# Editing a minibinder against an S1 motif domain

The target is an S1 motif domain-containing protein from Micromonosporaceae.

Target sequence: MSGADELTEARRRFPRGDRVRGRVSAVPWGPGRTGLFVDLGAEPDGFVDVLHLPEDANQWPPVGREGVFEVLHHRPGQVRLFPLDAGMRAKRYRVSNWSGEEWAAATARYPVGSLVTGVVTGVFPSDRSYGVRFDDVTSSVEYDGAPPVVGHVGSYTVTRHLEWTRQLLVRPSS

Starting binder sequence: SEEEVDKELKGKDKKTVKKLKKLYRKAAKYVSKNFKKFRKAKLKFYDIAKKQGVPYQFIEEVFDPILEGY

Predicted complex (target, then binder):
């Protein structure tokens, strides 16, 4: 299976923003280093980066620990995860910089279904996504085929509010 | 790589790009020697890049090659 096929399959099985159950399957570098792997009950395996895990290595989950995770994005043959269980995730690190008040204001300003005009800020071929900015909000879009060029201005629909990681997901308006 | 940092941040403030490249080099230096310093450098890179509107996926793409092999 090619890397492109692996990425397509990962995105299909574990859509970005979904909550998934998993079990820690390996901590190959030991607690406090690099990250850990998660068995999701189907391929591909999940991975949690060290930045999403406790700074104190003694607080890392052991192999076999079950938990709930949010899908952040994908790599060929791998799902990148954020742990949702408070005892498993980093206490001082969040995926977004928004406070609760800022998040509430953002969701009110950009309800699901609303349209925004965004500019492409970067393209990431390894996971076939590109960044888009509208106002002071950054989001990203998964693509198939040819991506837009950096600087392209387009219309986007807000598709999801991810309450736990405080992210606004968008897709191109068609 | 530092080339990826330059490419992604084309058009951003030169002082900010210089700072991000310094943090990247620090992370690459410490990943095998002092993982606590690596983690700190990566975190600071992430915080600065986020404020510049760089998506989180790019930040992981920059650091993945440093971590591969560990």
């Amino acid at each position: 299976m090619s890397g492109a096929d692996e990425l397509t399959e990962a995105r299909r099985r574990f859509p970005r923003g979904d909550r998934v159950r998993g079990r820690v399957s390996a901590v190959p570098w030991g607690p406090g280093r690099t990250g850990l792997f998660v068995d999701l009950g189907a391929e591909p395996d999940g991975f949690v980066d060290v930045l999403h895990l406790p700074e104190d290595a003694n607080q890392w989950p052991p192999v076999g620990r079950e938990g709930v995770f949010e899908v952040l994005h994908h790599r060929p043959g791998q799902v990148r995860l954020f742990p949702l269980d408070a005892g498993m995730r980093a206490k001082r690190y969040r995926v977004s910089n928004w406070s609760g008040e800022e998040w509430a204001a953002a969701t009110a300003r950009y309800p699901v279904g609303s349209l925004v005009t965004g500019v492409v800020t970067g393209v990431f071929p390894s996971d076939r996504s590109y960044g888009v900015r509208f106002d002071d909000v950054t989001s990203s879009v998964e693509y198939d085929g040819a991506p837009p060029v950096v600087g392209h201005v387009g219309s986007y629909t807000v598709t999801r509010h991810l309450e736990w990681t405080r992210q606004l997901l968008v897709r191109p308006s068609s | 790589s530092e080339e990826e940092v330059d490419k992604e941040l084309k058009g951003k403030d030169k002082k900010t790009v210089k700072k991000l490249k310094k943090l990247y080099r620090k992370a690459a230096k410490y990943v095998s020697k002092n993982f606590k310093k690596f983690r700190k450098a990566k975190l600071k890179f992430y915080d600065i890049a986020k404020k510049q509107g760089v998506p989180y996926q790019f930040i992981e793409e920059v650091f993945d090659p440093i971590l591969e092999g560990y």

Every structure and outcome here is computed, and none has been measured.

## Step 1: Glu8→Val/Gln57→Arg/Tyr70→Phe

In the starting binder, Glu8 touches target Phe124, Gln57 meets target His73 and hydrogen-bonds to Ser140, and Tyr70's backbone bonds to target Trp29. Predicted binding is essentially unchanged, so the start remains the parent.

Val8 and Phe70 keep the same neighbours. Arg57 gains salt bridges to target Asp127 and Glu142 but approaches Arg16, so attraction and repulsion may cancel.

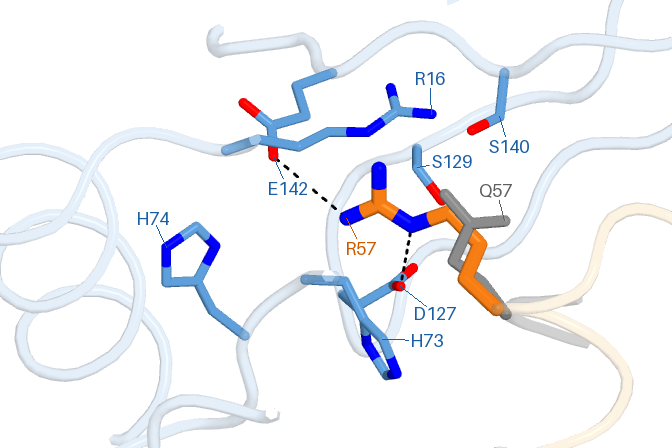
Gln57→Arg near target Arg16, Asp127 and Glu142, with the old side chain gray, the new one orange and target residues blue. The close-ups each come from a single predicted structure, whose polar contacts are dashed; only those that persist from model to model count as bonds in the text.

## Step 2: Lys50→Leu

Lys50, in binder helix 3, hydrogen-bonds to target Asn97 and the Arg94 backbone. The variant is expected to be a stronger binder and becomes the parent.

Leu50 rests against target Val95 and Ser96. Burying a nonpolar side chain here probably outweighs hydrogen bonds from a flexible lysine.

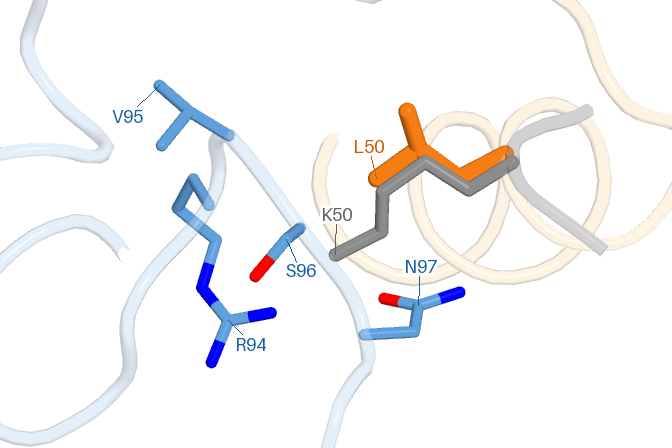
Lys50→Leu beside target Arg94, Val95, Ser96 and Asn97.

## Step 3: Tyr70→Trp

The parent's terminal Tyr70 lies against target Phe37. The edit is neutral by the score and is not kept.

Trp70 reaches target Trp29, Thr34 and Phe47 instead, apparently exchanging one aromatic contact surface for a comparable one.

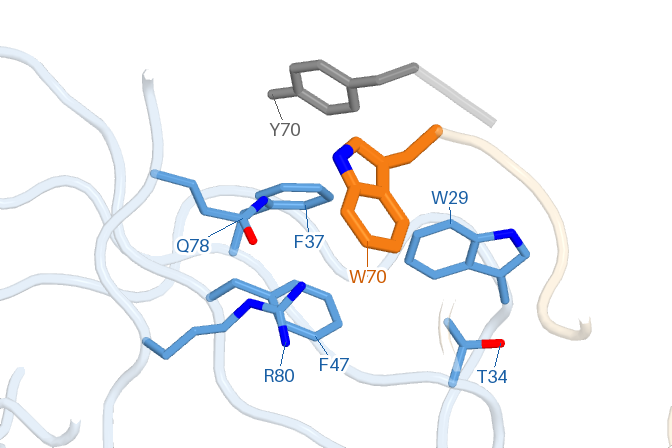
Tyr70→Trp near target Trp29, Phe37 and Phe47, with the old binder superposed on the new pose.

## Step 4: Pro55→Ala/Phe58→Met/Glu61→His

Binder Pro55 touches target Thr138, and Phe58 touches target Phe124. Glu61 pairs with target Arg75 and bonds to Ser126, close to acidic Asp127. The combination is predicted to bind far worse.

All three replacements make contacts, with His61 bonding to target Asp127 and Ser129, so the contacts do not explain the drop. Losing proline's rigidity or the phenyl ring could contribute.

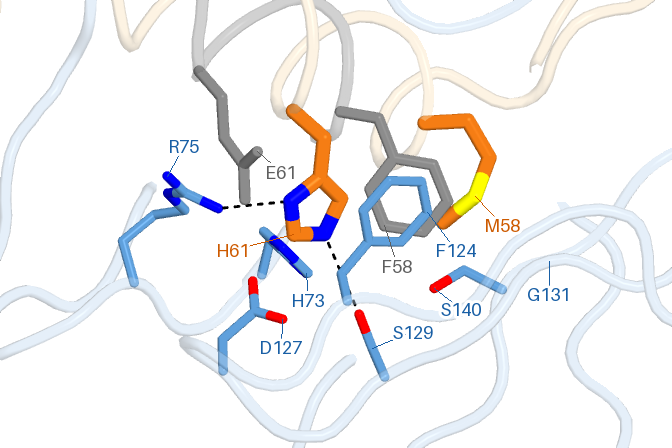
Glu61→His/Phe58→Met near target Arg75, Phe124 and Asp127.

## Step 5: Arg39→Glu/Leu43→Ile/Phe58→Ala

Binder Arg39 hydrogen-bonds to the target backbone at Val50 and Leu53. Leu43 meets target Leu51 and Arg94, and Phe58 meets target Phe124. By the score, the variant is inferior to the parent.

Glu39 bonds to the target's Thr34 backbone instead, Ile43 retains only Leu51, and Ala58 still reaches Phe124. Glutamate cannot donate to backbone carbonyls as arginine does, a plausible cost, though no edit is isolated.

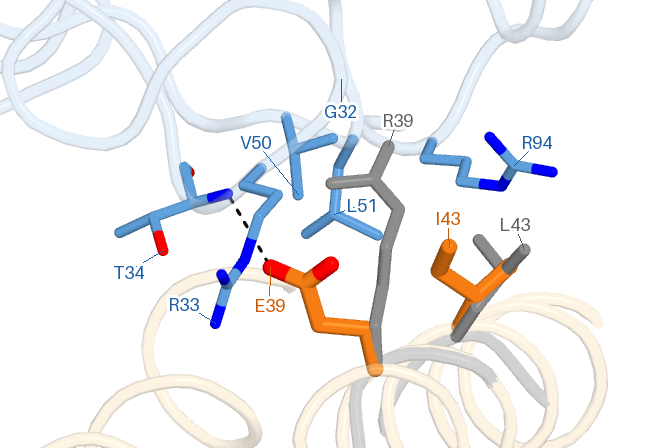
Arg39→Glu/Leu43→Ile near target Thr34, Val50 and Leu51, with the old binder superposed on the new pose.

## Step 6: Leu43→Val/Glu60→Met/Ile66→Arg

Binder Leu43 touches target Leu51 and Arg94, Glu60 bonds to target His73 and pairs with Arg80, and Ile66 grazes target Thr34. This design is expected to be a much weaker binder.

The binder repositions. Val43 meets target Leu51 and Tyr93, Met60 makes only glancing contacts, and Arg66 has no consistent partner. Losing the acid at position 60 may be responsible, but the other edits could share the blame.

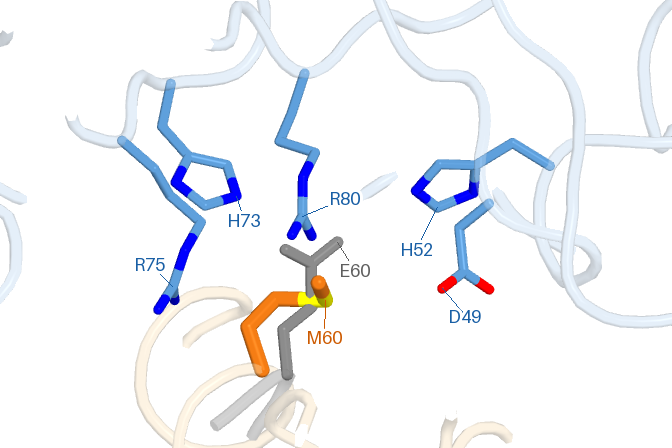
Glu60→Met near target Asp49, His73 and Arg80.

## Step 7: Tyr56→Ser

Tyr56, in binder helix 4, sits among target Leu72, His73 and Val95 and bonds to the Leu72 backbone. With serine, the design is predicted to bind worse.

Ser56 only brushes Val95 and is probably too small to fill the space the ring occupied.

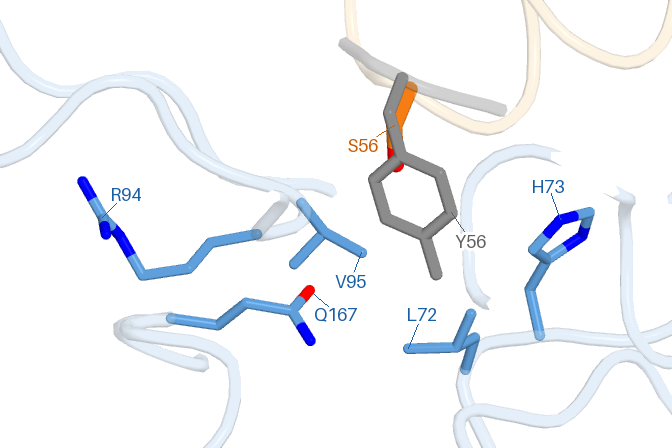
Tyr56→Ser beside target Leu72, His73 and Val95.

## Step 8: Glu4→Leu/Glu60→Asp/Glu61→Leu

Binder Glu4 has no persistent target partner. Glu60 engages target His73 and Arg80, while Glu61 engages target Arg75 and Ser126 near Asp127. The result is superior by the score, and all three edits carry forward.

Leu4 stays off the interface, Asp60 preserves the glutamate's interactions, and Leu61 lies against target Arg75 and Asp127. Relieving repulsion from Asp127 may repay the lost salt bridge, although that edit is not tested alone.

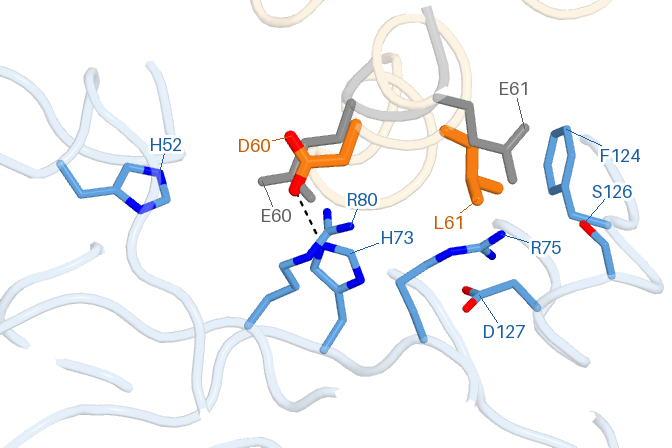
Glu60→Asp/Glu61→Leu near target His73, Arg75, Arg80 and Asp127.

## Step 9: Glu68→Phe

Glu68, near the end of binder helix 4, makes no lasting contact with the target. The edited design is predicted to bind better and takes over as parent.

Phe68 settles against target Trp29 and Phe47, while binder Leu67 gains target Thr34 and Phe47. The likely benefit is covering an aromatic patch that glutamate suits poorly.

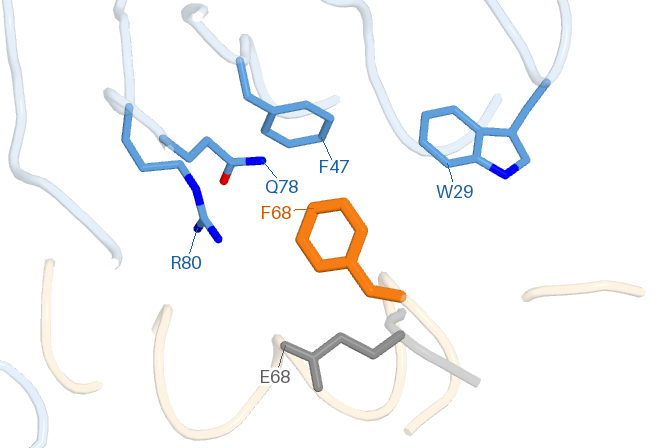
Glu68→Phe beside target Trp29 and Phe47.

## Step 10: Pro55→Gly/Leu67→Ala/Phe68→Trp

Binder Pro55 touches target Thr138 and Ser140, while Leu67 and Phe68 together cover target Trp29, Thr34 and Phe47. A much weaker binder is expected from these edits.

The binder sits differently, with Gly55 skimming Thr138 and both Ala67 and Trp68 disengaged. A looser loop and a poorer fit at the aromatic patch are both plausible causes.

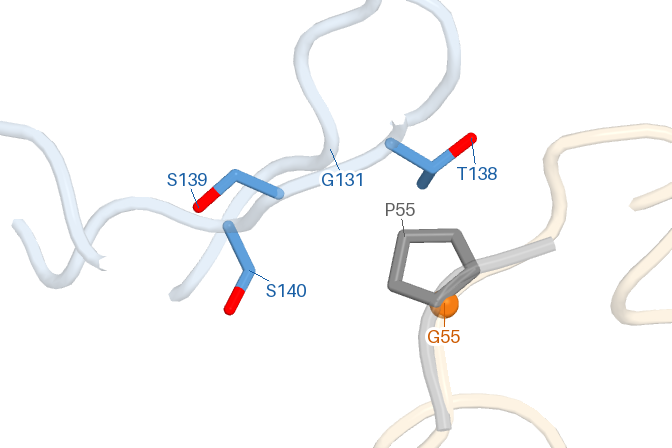
Pro55→Gly near target Thr138, Ser139 and Ser140.

## Step 11: Phe68→Val

The parent's Phe68 contacts target Trp29 and Phe47. Valine proves inferior by the score.

Val68 holds neither contact. Hydrophobicity alone seems insufficient here, since the side chain must also reach the patch.

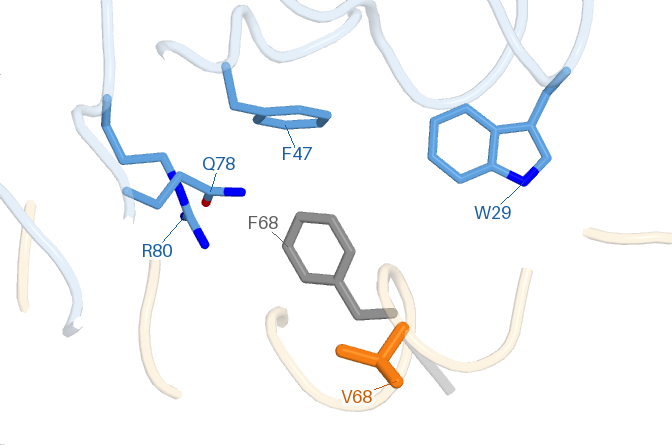
Phe68→Val near target Trp29 and Phe47.

## Step 12: Lys51→Leu/Asp64→Leu/Phe68→Tyr

Binder Lys51 touches target Asn97, Asp64 forms salt bridges with target Arg75 and Arg80, and Phe68 covers the aromatic patch. This variant is predicted to bind far worse.

Leu51 scarcely reaches Asn97, Leu64 merely leans on Arg75, and Tyr68 leaves the patch. Depriving the arginines of an acidic partner is a likely cost, though the edits are confounded.

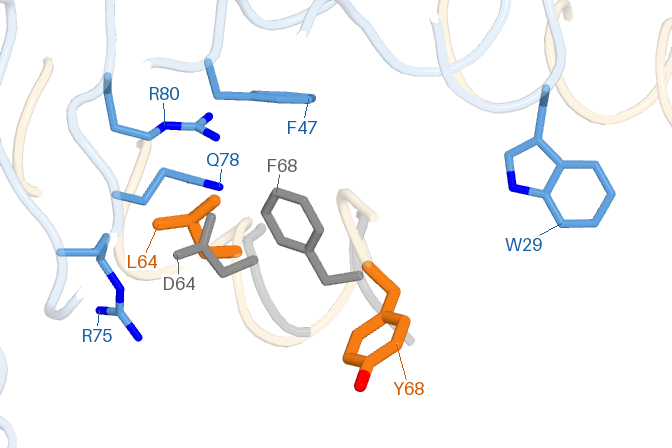
Phe68→Tyr/Asp64→Leu near target Trp29, Phe47, Arg75 and Arg80.

## Step 13: Leu67→Tyr

Binder Leu67 rests on target Thr34 and Phe47. The tyrosine variant is expected to be a weaker binder.

Tyr67 keeps Thr34 and bonds to target Asp49 but gives up Phe47, and binder Leu61 loses target Arg75 and Asp127. The hydrogen bond apparently does not repay the lost packing.

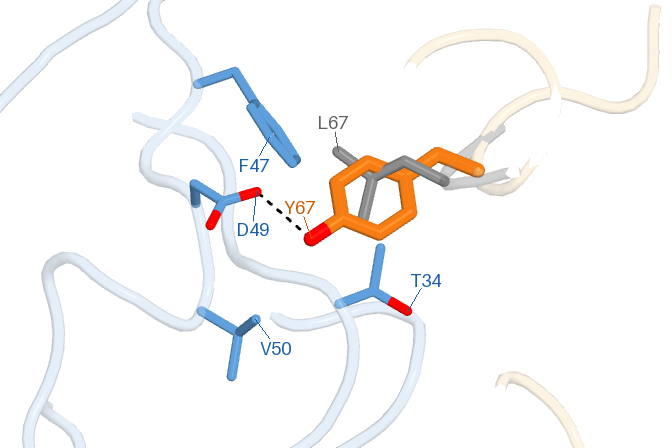
Leu67→Tyr beside target Thr34, Phe47 and Asp49.

## Step 14: Lys51→Leu/Tyr56→Arg/Leu61→Lys

Binder Lys51 meets target Asn97, and Leu61 meets target Arg75 and Asp127. Tyr56 bonds to target His52 while nestling against Leu72, His73 and Val95. The score places this variant as far inferior.

The binder moves, with Arg56 turning to target Gln167 and the Val95 backbone. Lys61 pairs with Asp127, and Leu51's backbone bonds to target Arg133. Vacating the tyrosine's site may outweigh these gains, consistent with step 7.

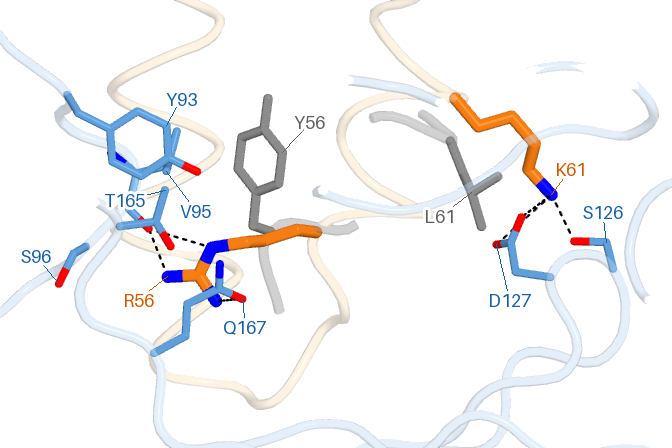
Tyr56→Arg/Leu61→Lys near target Val95, Asp127 and Gln167.

## Step 15: Phe68→Tyr

Binder Phe68, against target Trp29 and Phe47, now receives a hydroxyl with no accompanying edit. The design is predicted to bind about as well, and the parent stays.

Tyr68 keeps both contacts and adds a hydrogen bond to target Gln78, suggesting that the ring matters most. Tyrosine alone therefore does not explain step 12.

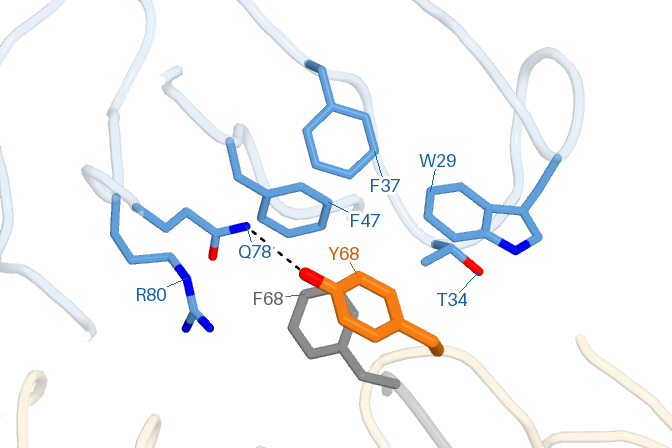
Phe68→Tyr beside target Trp29, Phe47 and Gln78.

## Step 16: Glu8→Val/Phe35→Gln/Gly53→Tyr

Binder Glu8 touches target Phe124, Phe35 touches target Gly32 and Arg33, and the loop backbone at Gly53 bonds to target Thr138. The combination is expected to be a stronger binder and is kept.

Val8 and Gln35 retain those neighbours. Tyr53 preserves the backbone bond and spreads over target Arg133, Asp136 and Thr138. That added surface is a plausible source of the gain, though its contribution is not isolated.

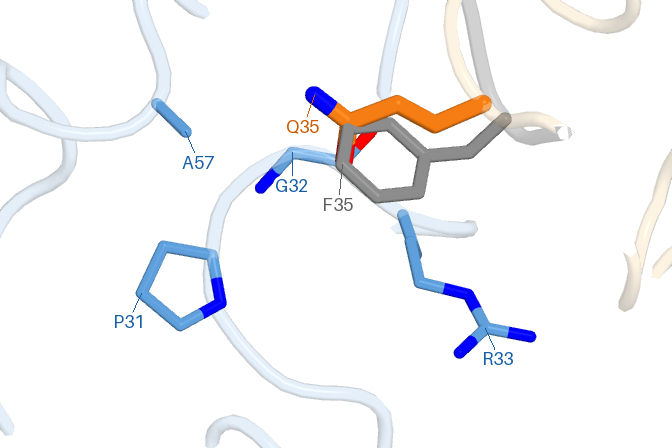
Phe35→Gln near target Pro31, Gly32 and Arg33.

## What the predictions favor

The best design comes from step 16 and is predicted to bind far better than the start. It carries Glu4→Leu/Glu8→Val/Phe35→Gln/Lys50→Leu/Gly53→Tyr/Glu60→Asp/Glu61→Leu/Glu68→Phe.

Final binder sequence: SEELVDKVLKGKDKKTVKKLKKLYRKAAKYVSKNQKKFRKAKLKFYDIALKQYVPYQFIDLVFDPILFGY

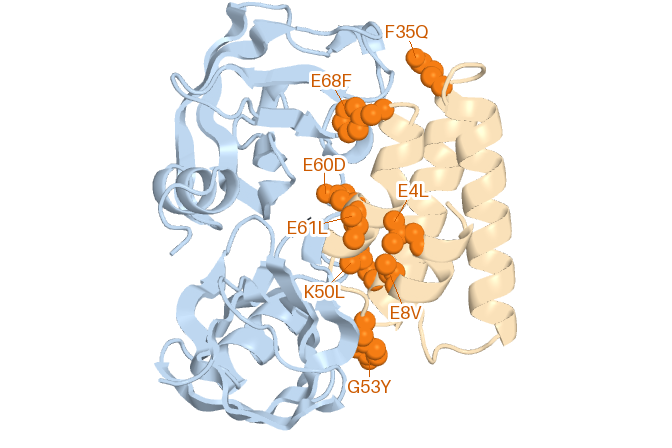
The final complex, with the target pale blue, the binder pale orange and side chains that differ from the start as orange spheres.

Binder helices 3 and 4 carry most of the modelled interface. Single edits favor leucine at 50 against the target's Val95–Asn97 loop, tyrosine at 56 beside target Leu72 and His73, leucine at 67 on target Phe47, and phenylalanine or tyrosine at 68 over target Trp29 and Phe47.

Combined edits give less certain support for acids at binder positions 60 and 64 facing the target's Arg75–Arg80 pair, and for arginine at 39 bonding to the target backbone. They also point to tyrosine at 53, proline at 55, phenylalanine at 58 and leucine at 61. Position 70 tolerates the aromatic exchanges tried.

The predictions disfavor short side chains at 56 and 68, tyrosine at 67, and combinations that remove either acid. Extra hydrogen bonds or salt bridges seem a poor trade when they come at the expense of established packing.